Mutating a minibinder against a transcriptional repressor

The target is a transcriptional repressor, or possibly one domain of it. Its site combines an acidic helix, neighbouring loops with exposed backbone, and a hydrophobic patch.

Target sequence: MRKAPLGPGRRQTEQRRLVWDAIQALGAHCTPEEITARIQAERPSFPRSTVYRALEAFTVAGALRPVRLGAGPTHYEIAGEDHQHAICQVCEGILHLEDSLLEELEEHLEERHRFKPLRTEVLVIGVCDSCARSARPQRQGKRNLEHVHYGA

Starting binder, 75 residues: NVPPEQRIEENPKEQRKWRYTMRKAGYWLEDAQRRGDREGVRFLRRILRRLAAVEDVVELYGIMGQHQDFVRRNR

Structure prediction before any mutation:
Amino acid sequence: MRKAPLGPGRRQTEQRRLVWDAIQALGAHCTPEEITARIQAERPSFPRSTVYRALEAFTVAGALRPVRLGAGPTHYEIAGEDHQHAICQVCEGILHLEDSLLEELEEHLEERHRFKPLRTEVLVIGVCDSCARSARPQRQGKRNLEHVHYGA
Amino acid sequence: NVPPEQRIEENPKEQRKWRYTMRKAGYWLEDAQRRGDREGVRFLRRILRRLAAVEDVVELYGIMGQHQDFVRRNR
């Protein structure tokens, strides 16, 4: 399927792209039901079967990875991304760092030191704004923190 | 017909991921060559050839995933 160029002959890709966009928008591992619901919010008649076929195609292509969490439905996550994180040591919330920050670090190493980065893993441990302002901060488990940018 | 949003050349975010993956795979190829890792060299050359030809966003992520698996195995 992916052997064809991106020219006019790629008929089935519009439906698959809607599924792909929904997965990207959900931002974390997701279930077929969550994906379907997100698409159907704008396209109420979008077939559930089309979602399942797209998930199979993406998995065969290696772009998605199925994750089974016990007896529940299969979850899916996008392959190929290692997220760099800041973790709040109080609530264990996770702030995903922007890829551009990692790229800037590696560019510095390449340009100023002629260093060829093979792997870069960044982990920042700190305290999120919510916990820093709370009188009773509590552990809430690993979850995504809201991306809020303060001041200049 | 493929909407422009499905092409790497129409998506700046995926263009950056493409360039980054090309660069990293290149560095890993040089390292594998230095170490005499013939299987790694063959694999990374295949990754680079696929990256040079890829136009579709979904295919790009598939290639990135295979490269990620290689990197993780070579810790």

Binder helix 1 lies along target Glu103, Glu106, Glu110 and the loop from Lys116 to Arg119. Helix 3 runs from target Trp20 and Phe58 past target Arg65. All structures and all gains or losses in binding are computed, with no measurement to confirm them. Each design mutates the parent, the best binder so far, and target residues are marked as such.

1. Glutamine 6 to alanine, tyrosine 27 to asparagine and glycine 62 to tyrosine come out far behind in the prediction. No reliable pose emerges. In the parent, Tyr27 hydrogen-bonds to target Glu110 and rests against target Lys116 and Pro117, a span asparagine probably cannot cover. Gln6 meets target Thr13 and Arg17, and a tyrosine at 62 may crowd the interface, so any of the mutations could contribute.

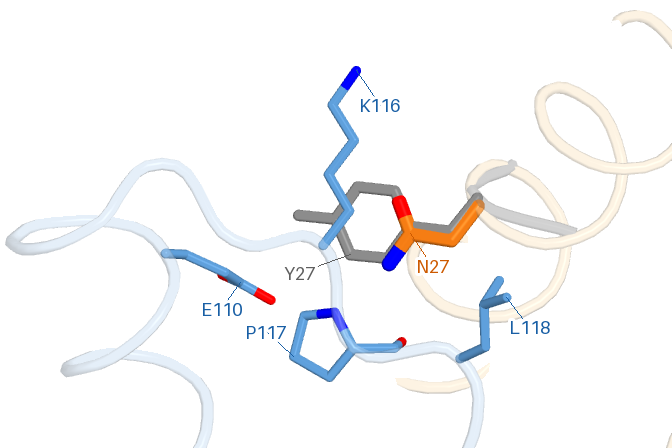
Tyrosine 27 (gray) to asparagine (orange), overlaid on the parent's pose, with target Glu110, Lys116, Pro117 and Leu118 in blue. Each close-up shows one of several predicted models, with close polar atoms joined by dashes; only those that persist from model to model count as bonds in the text.

2. Tyrosine 27 to glutamine with aspartate 69 to isoleucine gives a much poorer predicted binder. The model cannot place it confidently. Glutamine can hydrogen-bond but lacks the flat packing face of Tyr27, and isoleucine cannot replace the salt bridge from Asp69 to target Arg65.

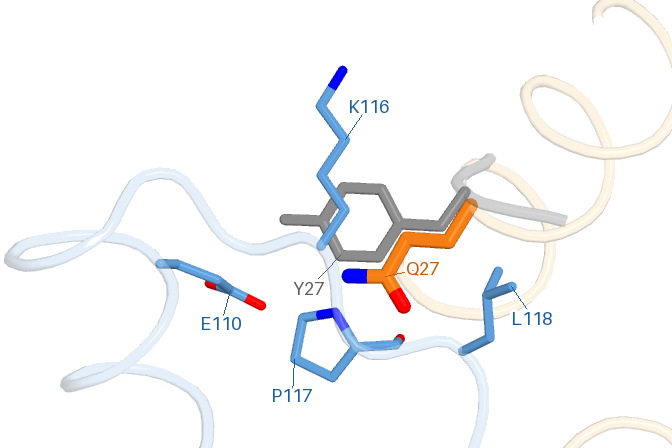
Tyrosine 27 to glutamine on the parent's pose, beside target Glu110, Lys116 and Pro117.

3. With tryptophan 28 to valine, glutamate 30 to glutamine and glycine 62 to alanine, the design is far less likely to bind, by the model. Its pose is uncertain. The parent's Trp28 covers target Leu118 and hydrogen-bonds to its backbone, while Glu30 pairs with target Lys116. Valine has no side-chain donor and glutamine no charge, which plausibly loosens the hold on this loop.

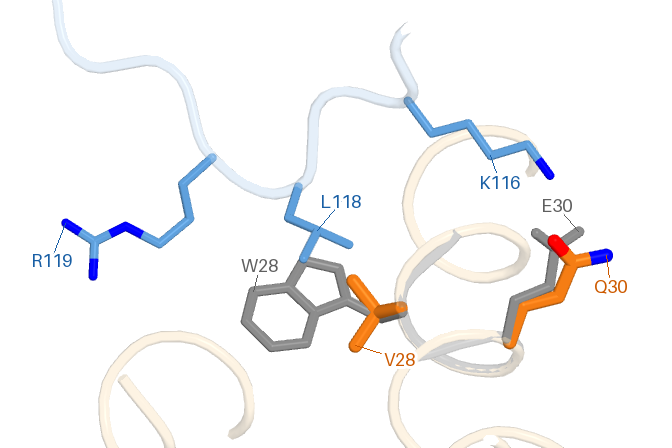
Glutamate 30 to glutamine and tryptophan 28 to valine on the parent's pose, with target Lys116, Leu118 and Arg119.

4. Arginine 7 to asparagine, glutamate 55 to aspartate and aspartate 56 to leucine fall far behind in the prediction. No dependable complex results. None of these loop residues touches the target consistently in the parent, so contacts do not explain the loss.

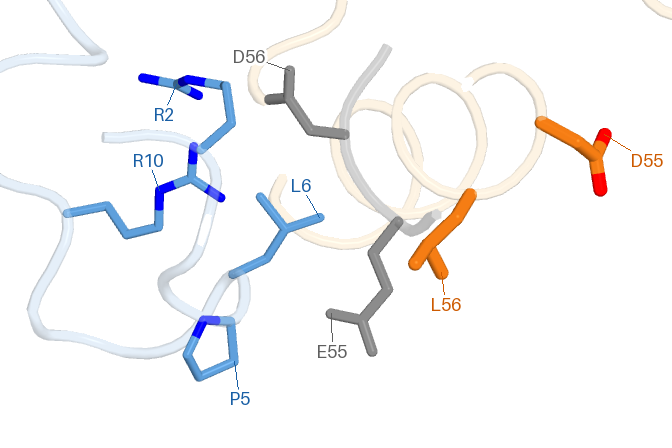
Aspartate 56 to leucine and glutamate 55 to aspartate on the parent's pose, with target Arg2, Pro5, Leu6 and Arg10.

5. Valine 2 to isoleucine, tyrosine 27 to arginine and glutamine 68 to serine make a poorer predicted binder. Arg27 forms salt bridges with target Glu106 and Glu110, but the pose shifts and the binder's Lys24 and Arg23 lose theirs to the same glutamates. The new charge appears to displace existing partners. Ser68 is too short to keep the hydrogen bonds Gln68 makes to target Arg65, Asp82 and the backbone of Gly80 and Glu81. Position 2 stays off the interface.

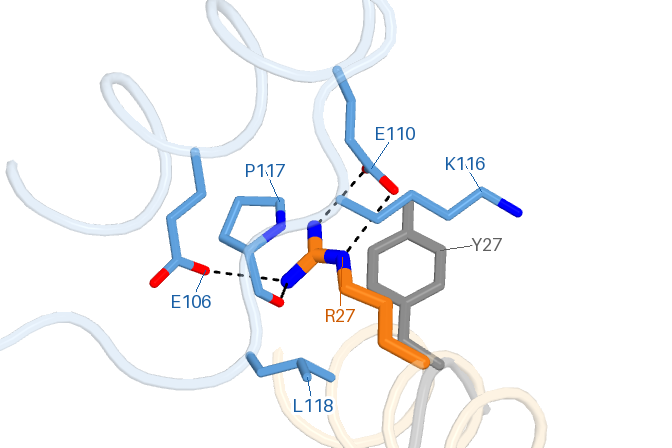
Tyrosine 27 to arginine, with target Glu106, Glu110, Lys116 and Pro117.

6. The design with glutamine 6 to glutamate, aspartate 69 to glutamate and arginine 72 to asparagine comes out behind in the prediction. Glu69 keeps its charge but loses the bridge to target Arg65, suggesting that length matters, and the backbone of binder Gly65 releases that arginine too. Asn72 removes a like charge near target Arg65 but gives up a bridge to target Asp82. Glu6 retains only packing against target Thr13.

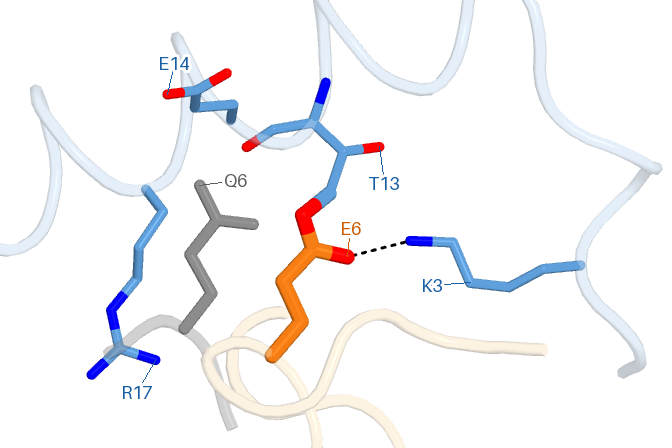
Glutamine 6 to glutamate, with target Lys3, Thr13, Glu14 and Arg17.

7. Valine 57 to arginine with glycine 62 to alanine gives a better predicted binder. Where Val57 only grazes target Trp20, Arg57 reaches a salt bridge with target Asp21 and a hydrogen bond with target Gln24. The Ala62 methyl settles against target Gly62 and Ala63, although binder Tyr61 leaves the latter. Alanine may also steady helix 3. Either mutation could supply the gain, and both carry forward in the new parent.

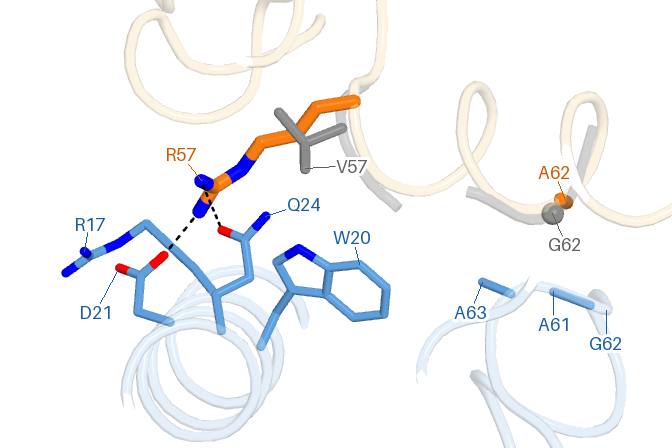
Valine 57 to arginine and glycine 62 to alanine, with target Trp20, Asp21, Gln24, Gly62 and Ala63.

8. Glutamine 6 to serine and lysine 24 to leucine leave the design much less likely to bind, by the model. No trustworthy pose is found. The parent's Lys24 bridges to target Glu106 and donates hydrogen bonds to the backbone of target Pro117 and Leu118. Leucine would leave these oxygens without that partner, a likely cost, though Gln6 packing against target Arg17 is also at stake.

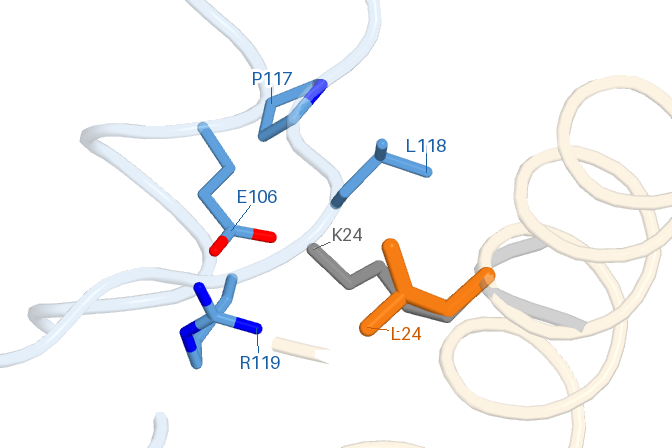
Lysine 24 to leucine on the parent's pose, with target Glu106, Pro117 and Leu118.

9. Tyrosine 27 to glutamate and arginine 57 to histidine come out behind in the prediction. Glu27 gives up the ring's contacts and puts a negative charge beside target Glu110, probably repelling it. His57 trades target Asp21 and Gln24 for a hydrogen bond to target Arg17 and packing there and on target Trp20, which binder Val58 now leaves.

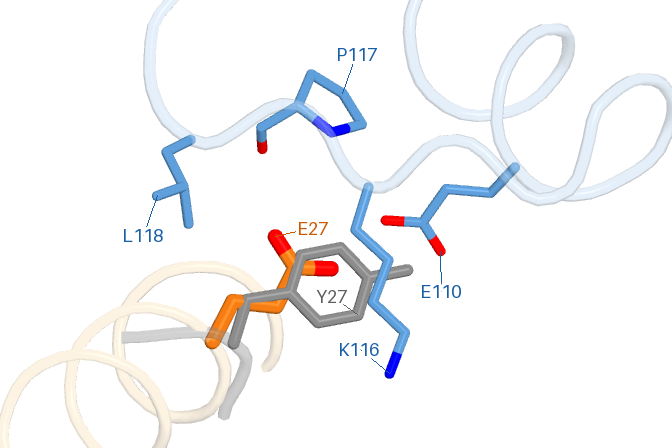
Tyrosine 27 to glutamate, with target Glu110, Lys116 and Pro117.

10. Tyrosine 20 to phenylalanine, alanine 62 to leucine and arginine 75 to isoleucine yield a far poorer predicted binder. Phe20 still lies against target Glu103 and Glu106 but lacks the hydroxyl that bonds to the latter, and binder Lys24 loses its hydrogen bond to target Pro117. Leu62 touches target Ala61 and Ala63, and Ile75 stays against target Arg119. With packing largely preserved, the lost hydrogen bonds are a plausible cause.

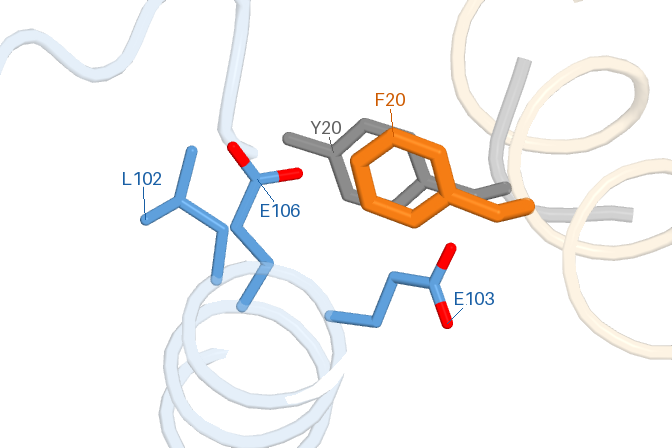
Tyrosine 20 to phenylalanine, with target Leu102, Glu103 and Glu106.

11. With glutamine 6 to phenylalanine, glutamate 9 to proline and methionine 64 to alanine, the design comes out ahead in the prediction. The contacts do not show why. Phe6 and Pro9 have no stable target partner, and Ala64 only brushes target Gly80, against which Met64 packs in the parent. Binder Lys17 exchanges its bridge to target Glu81 for a hydrogen bond to that glycine's backbone. Proline might stiffen the binder's loop, but no mutation is isolated. This design becomes the parent.

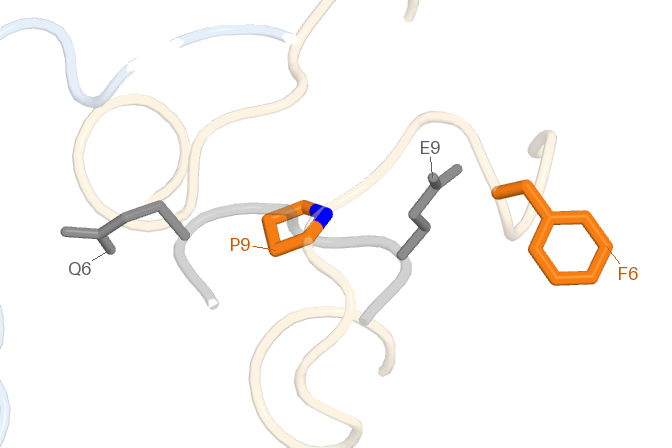
Glutamine 6 to phenylalanine and glutamate 9 to proline, the old binder overlaid on the new pose, with no target residue close enough to draw.

12. Lysine 13 to serine, tryptophan 28 to arginine and aspartate 56 to methionine make binding far less likely, by the model. The binder has no convincing placement. Lys13 and Asp56 make little or no target contact in the parent, so suspicion falls on Trp28. Its rigid ring combines packing and hydrogen bonding at target Leu118, which flexible arginine may fail to reproduce.

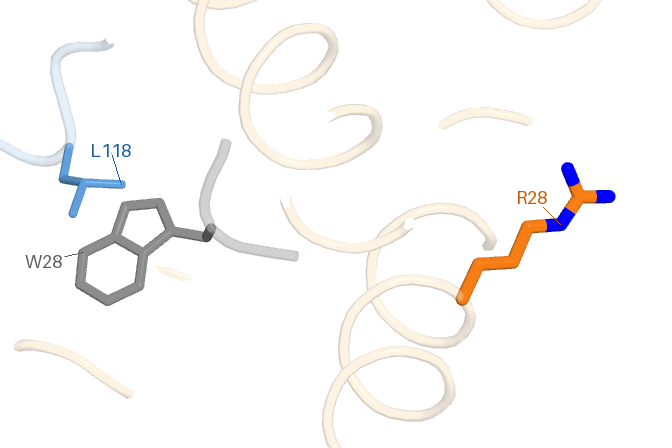
Tryptophan 28 to arginine on the parent's pose, with target Leu118.

13. Isoleucine 8 to methionine, arginine 57 to valine and aspartate 69 to glutamate land far behind in the prediction. Val57 rests on target Trp20 but cannot bridge to target Asp21. As in design 6, position 69 and the backbone of binder Gly65 both lose target Arg65. Position 8 has no steady contact before or after, so the lost polar anchors on helix 3 seem the likelier cause.

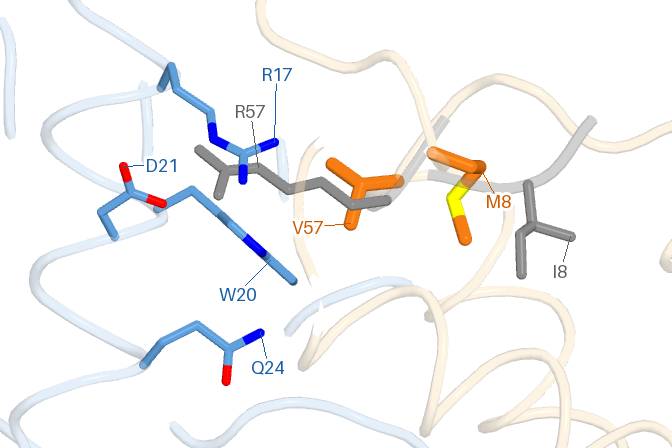
Arginine 57 to valine and isoleucine 8 to methionine, with target Arg17, Trp20, Asp21 and Gln24.

14. Asparagine 1 to glutamine, arginine 7 to isoleucine and isoleucine 8 to methionine produce a much poorer predicted binder. Its pose is unresolved. These loop positions have no lasting target contacts in the parent, leaving the result unexplained.

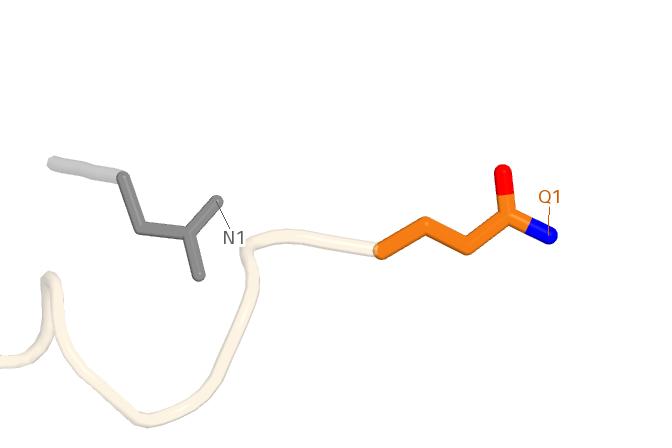
Asparagine 1 to glutamine on the parent's pose, with no target residue near enough to draw.

15. Arginine 7 to isoleucine and isoleucine 8 to methionine, on their own, come out far behind in the prediction. The pose is again uncertain, so the loss does not require mutating position 1. Every design replacing Arg7 lacks a reliable pose, whereas design 13 keeps one with Met8. Arg7 may support the binder's own structure, though it is never mutated alone.

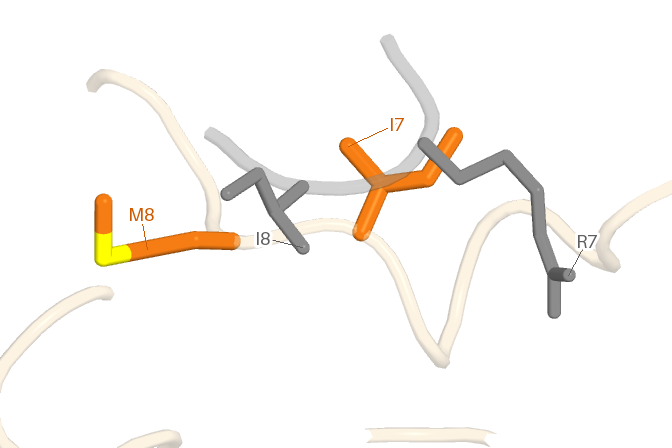
Arginine 7 to isoleucine and isoleucine 8 to methionine on the parent's pose, with no target residue in drawing range.

16. After tyrosine 20 to histidine, lysine 24 to glutamine and arginine 75 to tyrosine, the design is much less likely to bind, by the model. His20 keeps a hydrogen bond to target Glu106 but leaves target Glu103. The binder's neutral Gln24 loses the salt bridge and backbone hydrogen bonds of lysine, probably a major cost given design 8. Binder Asp31 also slips off target Leu118, and Tyr75 off target Arg119.

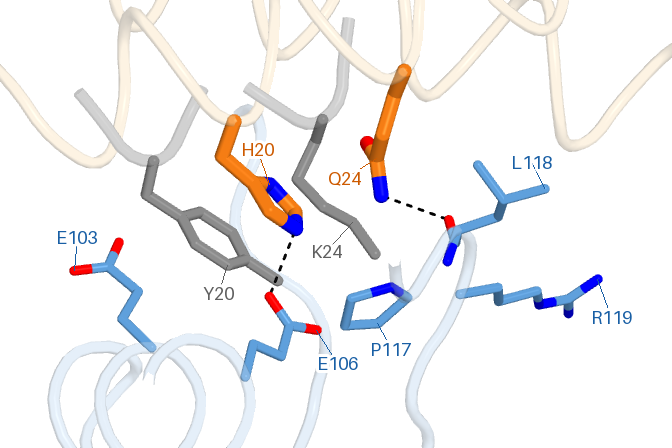
Lysine 24 to glutamine and tyrosine 20 to histidine, with target Glu103, Glu106, Pro117 and Leu118.

17. Tyrosine 27 to aspartate with arginine 72 to asparagine is a far poorer predicted binder. The model settles on no firm pose. Aspartate would replace the ring with a short acid near target Glu110, and any relief from removing Arg72's charge beside target Arg65 apparently does not compensate.

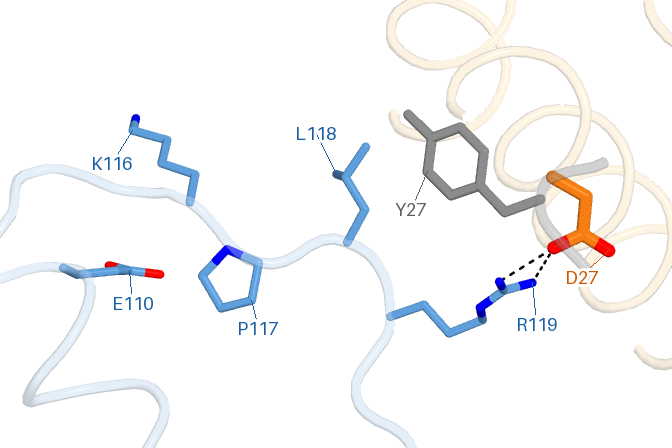
Tyrosine 27 to aspartate on the parent's pose, with target Glu110, Lys116 and Pro117.

Design 11 is the best overall, far ahead of the start in the prediction and with a confidently modelled interface. It carries Arg57 and Ala62 from design 7, plus Phe6, Pro9 and Ala64.

Final sequence: NVPPEFRIPENPKEQRKWRYTMRKAGYWLEDAQRRGDREGVRFLRRILRRLAAVEDRVELYAIAGQHQDFVRRNR

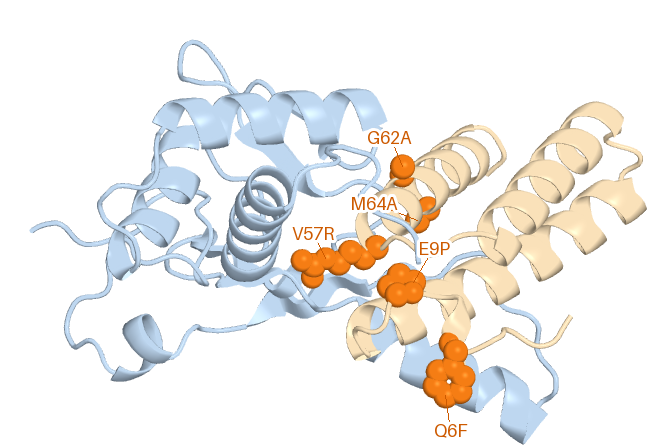
The whole final complex, with the target pale blue, the binder pale orange and side chains that differ from the start as orange spheres.

Since every design combines mutations, preferences at single positions are inferences. On binder helix 1, the predictions favor side chains that both pack and hydrogen-bond: Tyr20 at target Glu106, Tyr27 at target Glu110 and Trp28 at target Leu118. They favor Lys24 to link the target's acidic helix with its loop backbone. Around these, binder Arg16, Arg23 and Glu30 pair with target Glu103, Glu110 and Lys116, respectively.

On helix 3, the favored arrangement has hydrophobic Val58 and Tyr61 against target Trp20, positive Arg57 facing target Asp21, and a small alanine at 62. Gln68 supplies an amide long enough to reach the target's Gly80 loop, and Asp69 a short acid for target Arg65.

The predictions disfavor acids or other nonaromatic replacements at binder position 27, neutral residues at 24, and replacing Tyr20, Trp28 or Arg57. They also argue against bulk at 62, shortening Gln68, lengthening Asp69, and assuming that a loop residue such as Arg7 is free to change because it makes no steady contact with the target.